# Side-chain requirements of a minibinder against FliS

The site on the flagellar secretion chaperone FliS from Bacillota posed a problem of mixed chemistry. Its helices presented aliphatic and aromatic side chains among many acidic ones, so a binder had to cover nonpolar surface while leaving charged groups solvated or paired. Substitutions in an 80-residue, three-helix minibinder were tested in steps, each against the best design so far, called the baseline. Every structure and binding effect described here was computed, and none was measured.

Target sequence: MAMLNPYQNQPYQQYQQQQIMTAPPDKLLLMLFDGALRFCRQAKNALEEARLEEAHHHIVRVQDIVMELESSLNMDYEISSSLWAIYDYLYRRLVEANIKKDAAILDEVSSFLTELREMWAEVALQVRKEKKMVAGGGDLER

Starting binder sequence: QSLLAILDILAEEYFKNPHGGPSDVMRAIVKLLKDIVRKAKSSDDDDDDDDDDDDDDDDDARAIVIALYHAMFLDDDDDQ

Here is the predicted structure of the unmutated complex.
Amino acid sequence: MAMLNPYQNQPYQQYQQQQIMTAPPDKLLLMLFDGALRFCRQAKNALEEARLEEAHHHIVRVQDIVMELESSLNMDYEISSSLWAIYDYLYRRLVEANIKKDAAILDEVSSFLTELREMWAEVALQVRKEKKMVAGGGDLER
Amino acid sequence: QSLLAILDILAEEYFKNPHGGPSDVMRAIVKLLKDIVRKAKSSDDDDDDDDDDDDDDDDDARAIVIALYHAMFLDDDDDQ
């Protein structure tokens, strides 16, 4: 019998994609940072208990998130080269942390992710205020 | 514009050193980005309640914040 049923039997993937697709883009970005920070903490905990396979799993998840951040960049903007450099650095540090099983590198990566999350939250807030100001500046909209 | 040039110099410095001490360069890039975002916010309320917010003084910082937003949130322009 053909494999037609597996096409319809992916409900958990659909739920995850639906939740991501319905959230505002800035909230999705912050959720990615929060997930990466959580996986960094879990990887560090695993390293401290010498559970190296578990640490590897969590570090790879952070690597995947950073790669997603890189792939989401629109390189048409001059500022994107600076963002790319930051994400590329974090990816390389995560690879090194996984090779060396070095929790201090995970602390460094967590520090950068925290500061970047704060920056992105503020960027999103300012753009929302800018859009609100334009829309509410007495514009009747009709 | 000079802010973008400084960012470009720092990013180029990172790519010169694929290993070792690039942490200081990355810290500088992140701090400069956050300073730019704070400068664009300075028109917010209290500490700058004065004159220059809307007089183009911070237009470069605002332009960079808008560029940051569009660089990461491309889906806003998805013409699907």
């Amino acid at each position: 019998m053909a494999m037609l049923n597996p096409y319809q039997n992916q409900p958990y993937q659909q739920y995850q994609q639906q939740q991501i697709m319905t959230a505002p883009p800035d909230k999705l970005l912050l959720m990615l940072f929060d997930g990466a920070l959580r996986f960094c903490r879990q990887a560090k905990n695993a390293l401290e208990e010498a559970r190296l396979e578990e640490a590897h799993h969590h570090i790879v998840r952070v690597q995947d998130i950073v790669m997603e951040l890189e792939s989401s960049l629109n390189m048409d903007y001059e500022i994107s080269s600076s963002l790319w450099a930051i994400y590329d650095y974090l990816y390389r540090r995560l690879v090194e942390a996984n090779i060396k099983k070095d929790a201090a590198i995970l602390d460094e990566v967590s520090s950068f992710l925290t500061e970047l999350r704060e920056m992105w939250a503020e960027v999103a807030l300012q753009v929302r205020k800018e859009k609100k100001m334009v829309a509410g500046g007495g514009d009747l909209e009709r | 514009q000079s802010l973008l040039a400084i960012l470009d110099i720092l990013a180029e410095e990172y790519f010169k050193n694929p290993h070792g001490g690039p942490s200081d360069v990355m810290r500088a890039i992140v701090k400069l980005l956050k300073d730019i975002v704070r400068k664009a916010k300075s028109s917010d309320d209290d500490d700058d309640d004065d004159d220059d917010d809307d007089d183009d003084d911070d237009d470069d910082a605002r332009a960079i914040v808008i560029a940051l937003y569009h660089a990461m949130f491309l889906d806003d322009d998805d013409d699907q």

Step 1. Y14F, V37E and Y69F together likely disfavored complex formation by a large margin. In the baseline, binder Tyr14 hydrogen-bonded to target Asp88 and the backbone of Tyr89, while binder Val37 lay against target Glu122 and Val123, and binder Tyr69 against target Val123 and Val127. The variant could not be placed reliably. Removing the Tyr14 hydroxyl or putting a carboxylate beside Glu122 could each have been costly. The starting design remained the baseline.

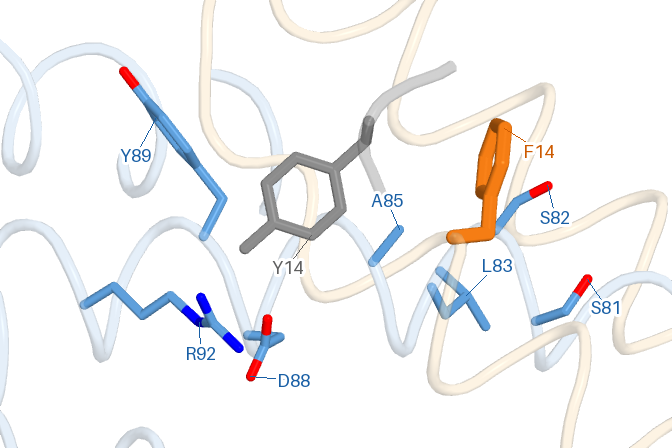
Y14F overlaid on the earlier pose, with the old side chain in gray, the new one in orange and target residues, including Ala85, Asp88 and Tyr89, in blue. Only one of the repeated predictions is pictured each time, with dashes for its possible hydrogen bonds; the text goes by what most predictions agree on, which may be fewer bonds.

Step 2. The A71L and F73Y changes were predicted to be about neutral for binding. Binder Leu71 reached target Leu73 and Ser80 but lacked the backbone hydrogen bond that alanine had made with target Asn74. Binder Tyr73 retained target Pro25 and lost Asp26 and Leu29. Gains and losses may have cancelled, and neither substitution was kept.

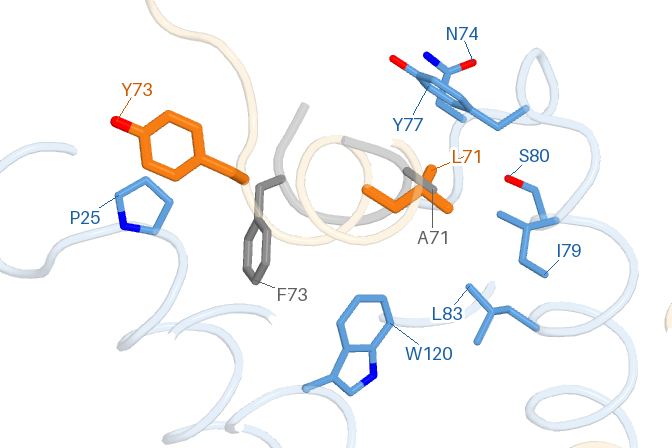
A71L and F73Y beside target Pro25, Asn74, Tyr77 and Ser80.

Step 3. Y14R and L68V gave a far worse predicted binder. Binder Leu68 had occupied a hydrophobic patch formed by target Ile79, Leu83, Trp120 and Val123, which the shorter valine would probably fill less well. Arginine at binder position 14 could in principle pair with target Asp88, but lacked the ring that had rested on Ala85 and Tyr89. No dependable model emerged to test either idea, and the baseline stood.

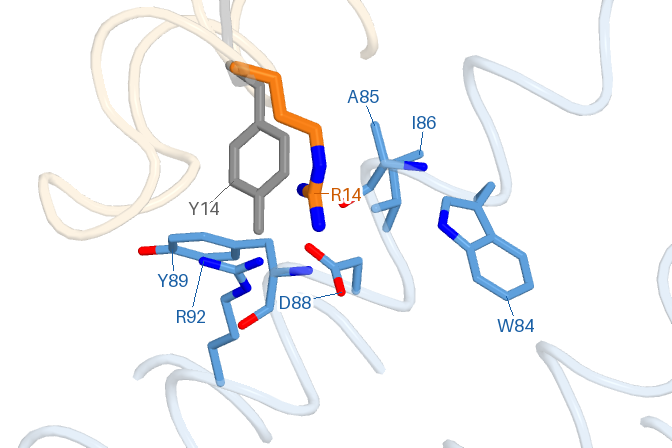
Y14R superimposed on the earlier pose near target Ala85, Asp88, Tyr89 and Arg92.

Step 4. Computationally, the binder carrying S23E and D44L bound more favorably than the baseline. On helix 2, binder Glu23 gave up serine's hydrogen bond to target Glu108 and instead lay against Glu108 and Phe112, despite the like charge. Binder Asp44 had only grazed target Lys129, whereas Leu44 settled against Gln126 and Lys129. Binder Tyr14 also gained a hydrogen bond to target Arg92. The added contacts plausibly outweighed the repulsion, and both substitutions were carried forward.

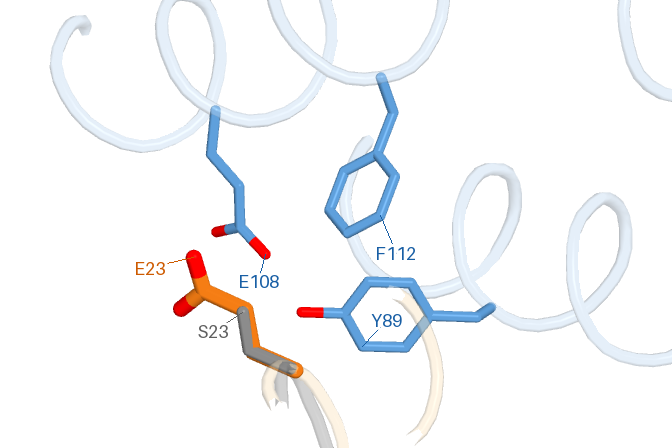
S23E with target Tyr89, Glu108 and Phe112.

Step 5. The predicted affinity of the P18A, L33S and L74K variant came out far behind the baseline. Binder Leu33, in the middle of helix 2, had bridged target Ile79 and Met119, while the binder's loop residues Pro18 and Leu74 had touched target Arg92 and Asn74, respectively. A small polar serine between two hydrophobic partners was a likely liability, although the variant's binding geometry was too uncertain to confirm this. All three were dropped.

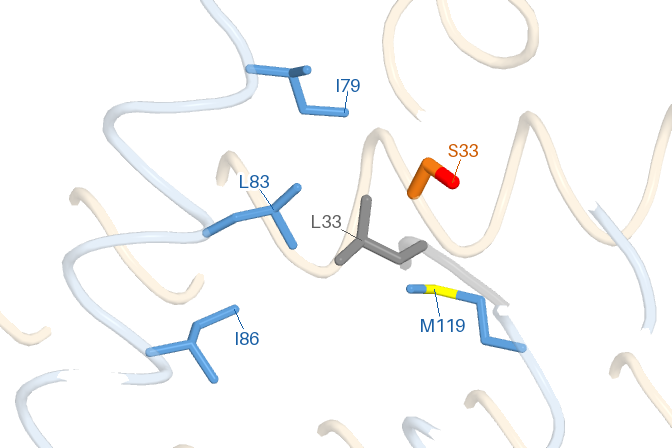
L33S among target Ile79, Leu83, Ile86 and Met119.

Step 6. V30I and I66V likely left complex formation essentially unaffected. Binder Ile30 preserved valine's contacts with target Ile86 and Phe112 and extended to Leu116, suggesting room for an extra methyl group. Binder position 66 stayed at the fringe of target Glu130 with either side chain. The baseline was retained.

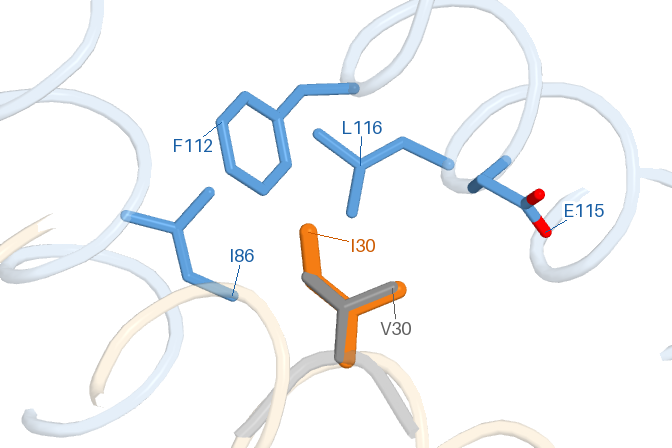
V30I facing target Ile86, Phe112 and Leu116.

Step 7. The M26I, K41R, H70K and M72Q changes helped predicted binding. Binder Met72, at the end of helix 3, had sat among target Leu29, Leu69, Leu73, Tyr87 and Trp120. Glutamine stayed against Leu29, Tyr87 and Trp120 and added hydrogen bonds to target Ser72, Tyr87 and the Leu69 backbone. This largely nonpolar pocket thus appeared to offer partners for an amide of similar length to methionine. Binder Arg41 formed a salt bridge with target Glu122, which lysine had merely touched in the baseline, and also reached Gln126. Binder Ile26 and Lys70 kept their predecessors' partners. The new polar bonds were the likeliest source of the gain, though no substitution was isolated, and all four entered the baseline.

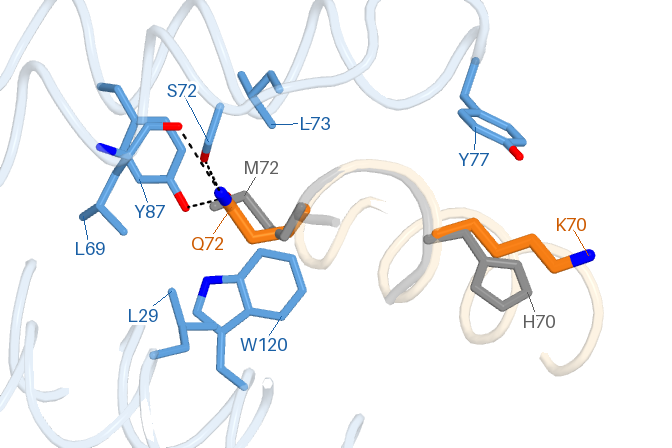
M72Q and H70K with target Leu29, Leu69, Ser72, Tyr77, Tyr87 and Trp120.

Step 8. A40S and I66R produced no appreciable change in predicted binding. Both original side chains had made only glancing contact. Binder Ser40 now hydrogen-bonded to target Gln126, and binder Arg66 formed a salt bridge with target Glu130. Such bonds at the edge of an interface compete with water, which may explain the lack of benefit. Neither substitution was adopted.

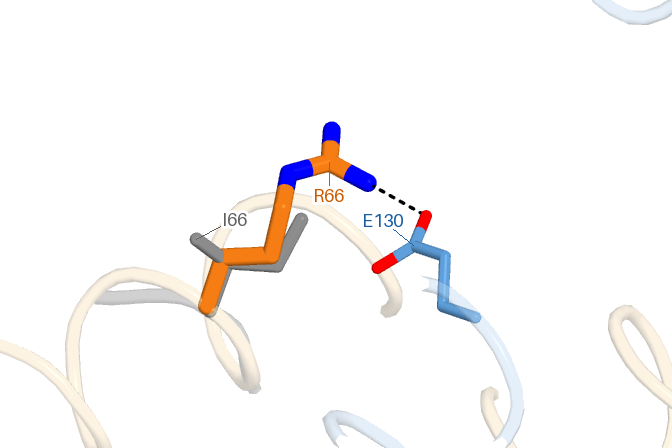
I66R next to target Glu130.

Step 9. Computationally, the binder carrying D8P, R62I, L68I and D79S bound much less favorably than the baseline. Binder Ile62 lost arginine's salt bridge to target Glu130, and binder Ile68 held target Ile79 and Trp120 but no longer reached Leu83. Binder Pro8 removed a like-charge pairing with target Glu78, but proline lacks a backbone NH and may have strained helix 1. Binder position 79 made no lasting contact in either form. The set was discarded.

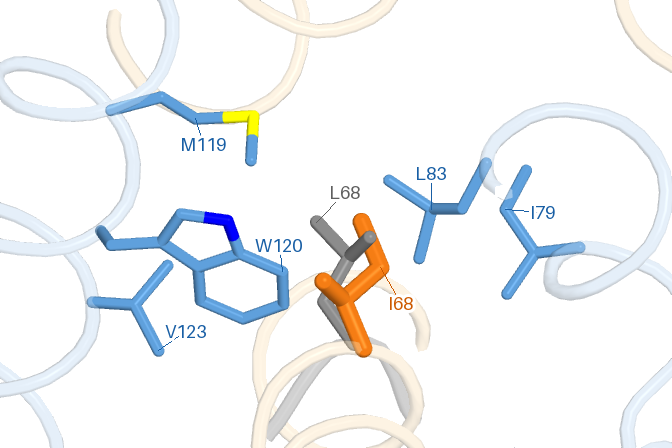
L68I with target Ile79, Leu83 and Trp120.

Step 10. The modelled affinity of the P18D, I29Y and V65W variant fell far behind the baseline. Binder Pro18 had scarcely met target Arg92, but binder Ile29 and Val65 had rested directly on target Ile86 and Val123, respectively. Large rings at these close contacts may have pushed the helices apart, although no trustworthy complex was obtained to show it. The baseline was unchanged.

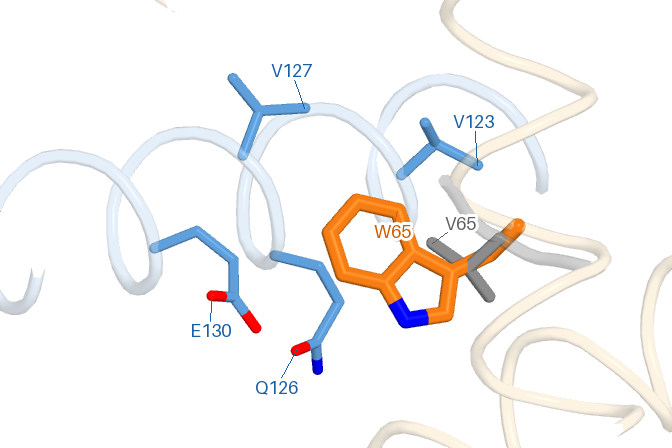
V65W near target Val123, Gln126, Val127 and Glu130.

Step 11. I26V, S42K and F73G likely favored complex formation. Binder Val26 kept target Ile86, Tyr89 and Phe112 but lost Ala85, and binder position 42 remained clear of the target. Binder Gly73 gave up the ring that had covered target Pro25, Asp26, Leu29 and Trp120, a surface occupied by binder Leu74 in the resulting design. Elsewhere, binder Ile29, Leu44 and Tyr69 gained target Ser82, Glu130 and Ala124, respectively. Contacts at the substituted positions did not explain the improvement, though glycine may have let the loop and helices settle differently. All three were carried forward.

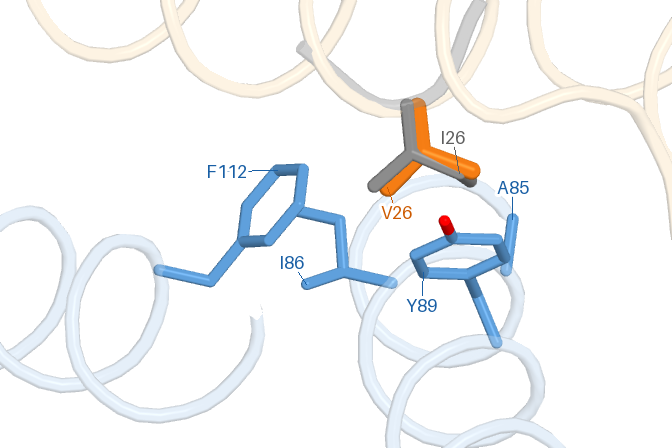
I26V with target Ala85, Ile86, Tyr89 and Phe112.

Step 12. The E23D, A40F, L68M and D79P changes were roughly neutral for computed binding. Binder Met68 kept target Ile79 and Trp120 and traded Leu83 for Met119, suggesting that a flexible nonpolar chain could stand in for leucine. The shorter binder Asp23 lost its packing against target Glu108 and Phe112, while binder Phe40 gained packing against target Gln126 and Glu130, perhaps in compensation. Binder position 79 again had no stable partner. None was retained.

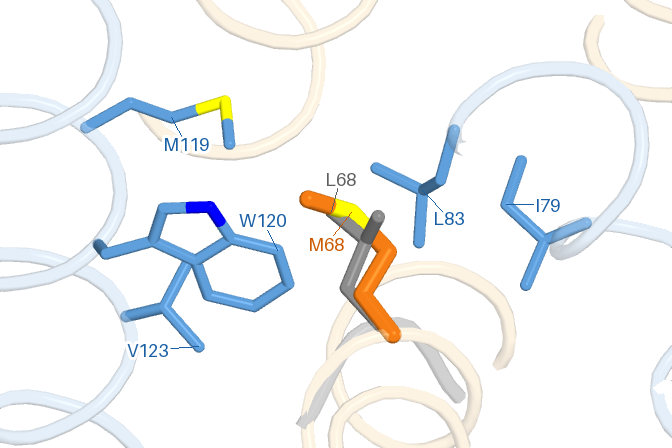
L68M among target Ile79, Leu83, Met119 and Trp120.

Step 13. L7Y, Y14L, L44Y and L68Y yielded a much poorer predicted binder. Binder Leu7 and Leu68 had both contacted target Ile79, and binder Leu44 had lain along target Gln126, Lys129, Glu130 and Met133. Tyrosines may have crowded these sites, while leucine at binder position 14 could not reproduce the hydrogen bonding of a hydroxyl. With no well-defined arrangement for the variant, the causes stayed unresolved, and the baseline held.

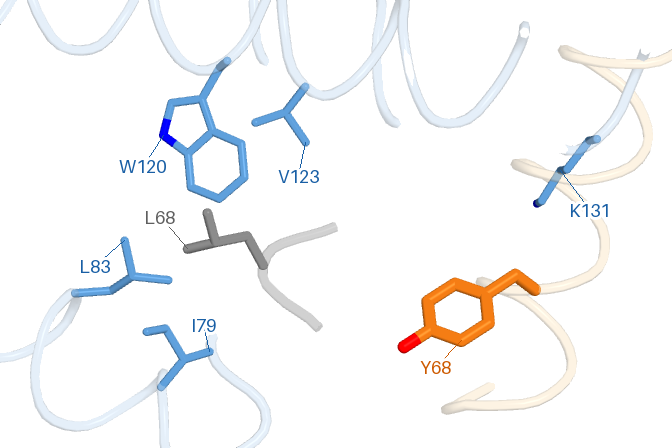
L68Y overlaid on the earlier pose with target Ile79, Leu83, Trp120 and Val123.

Step 14. In the calculations, the binder carrying L7I, V25I and I66R bound comparably to the baseline. Binder Ile7 only brushed target Ile79, where leucine had made firm contact, and binder position 25 stayed outside the interface. Binder Arg66 again paired with target Glu130 without a net gain for the variant. These substitutions were not kept.

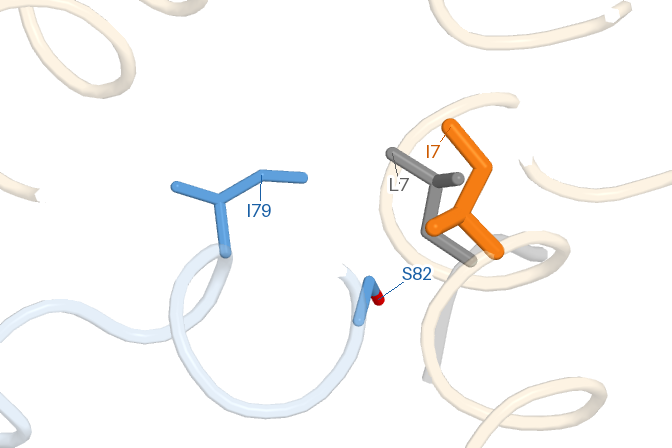
L7I beside target Ile79 and Ser82.

Step 15. The expected affinity of the V65F, L68W and D75W variant came out far below that of the baseline. Binder Phe65 spread from target Val123 onto Glu122 and Gln126. Binder Trp68 gained target Met119 and Val123 but lost Trp120, and binder Trp75 exchanged a salt bridge with target Lys131 for contact with Val127. Binder Leu7 also slipped off target Ile79, so the added bulk may have shifted the binder out of its earlier fit. All three were rejected.

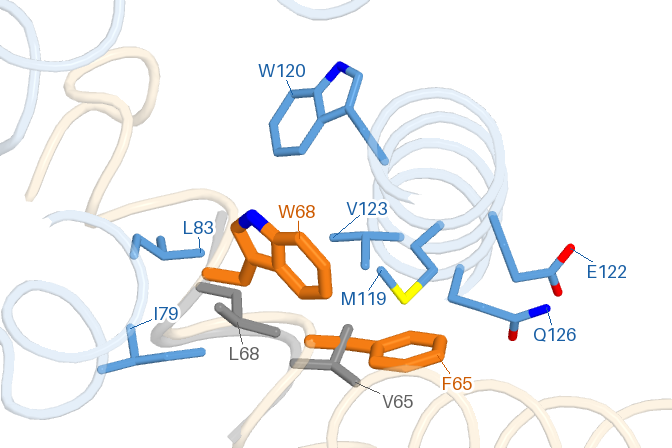
L68W and V65F with target Ile79, Leu83, Met119, Trp120, Glu122 and Val123.

Step 16. V26I and D48V likely left complex formation about as it was. Binder Ile26 regained target Ala85 alongside Ile86, Tyr89 and Phe112, and binder loop position 48 had no persistent contact before or after. Valine and isoleucine therefore seemed interchangeable at position 26, hinting that the gain in step 11 came from its other substitutions. The baseline was kept.

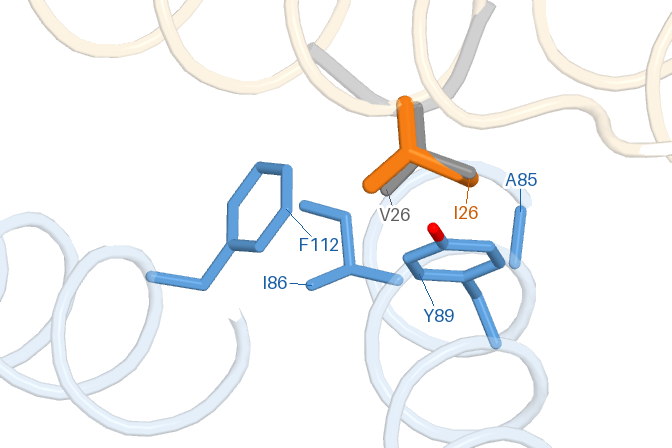
V26I facing target Ala85, Ile86, Tyr89 and Phe112.

The best design overall came from step 11 and was predicted to bind far better than the start. It carried S23E, M26V, K41R, S42K, D44L, H70K, M72Q and F73G.

Final binder sequence: QSLLAILDILAEEYFKNPHGGPEDVVRAIVKLLKDIVRKARKSLDDDDDDDDDDDDDDDDARAIVIALYKAQGLDDDDDQ

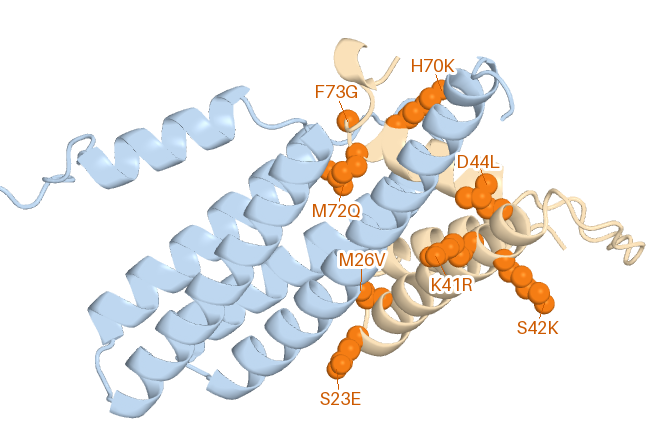
The final complex, with FliS in pale blue, the binder in pale orange and side chains that differ from the start as orange spheres.

Because substitutions were always made in groups, preferences at single positions remained inferences. The predictions favored an aliphatic core at binder positions 26, 29, 30, 33, 65 and 68, covering target Ile79, Leu83, Ile86, Phe112, Met119, Trp120 and Val123. Leucine suited binder position 68, with methionine tolerated, and valine or isoleucine served at 26 and 30. Around this core, they favored binder Tyr14 against target Asp88 and Tyr89, binder Gln72 hydrogen-bonded beside target Tyr87, binder Arg41 paired with target Glu122, and binder Leu44 along target Gln126 and Lys129. Binder Glu23 and Gly73 also accompanied gains, whereas extra polar bonds from positions 40 and 66 brought no evident benefit. The predictions disfavored binders that replaced Tyr14, put aromatic rings at 29, 65 or 68, used a beta-branched residue at 68, placed serine at 33 or glutamate at 37, or introduced proline into helix 1.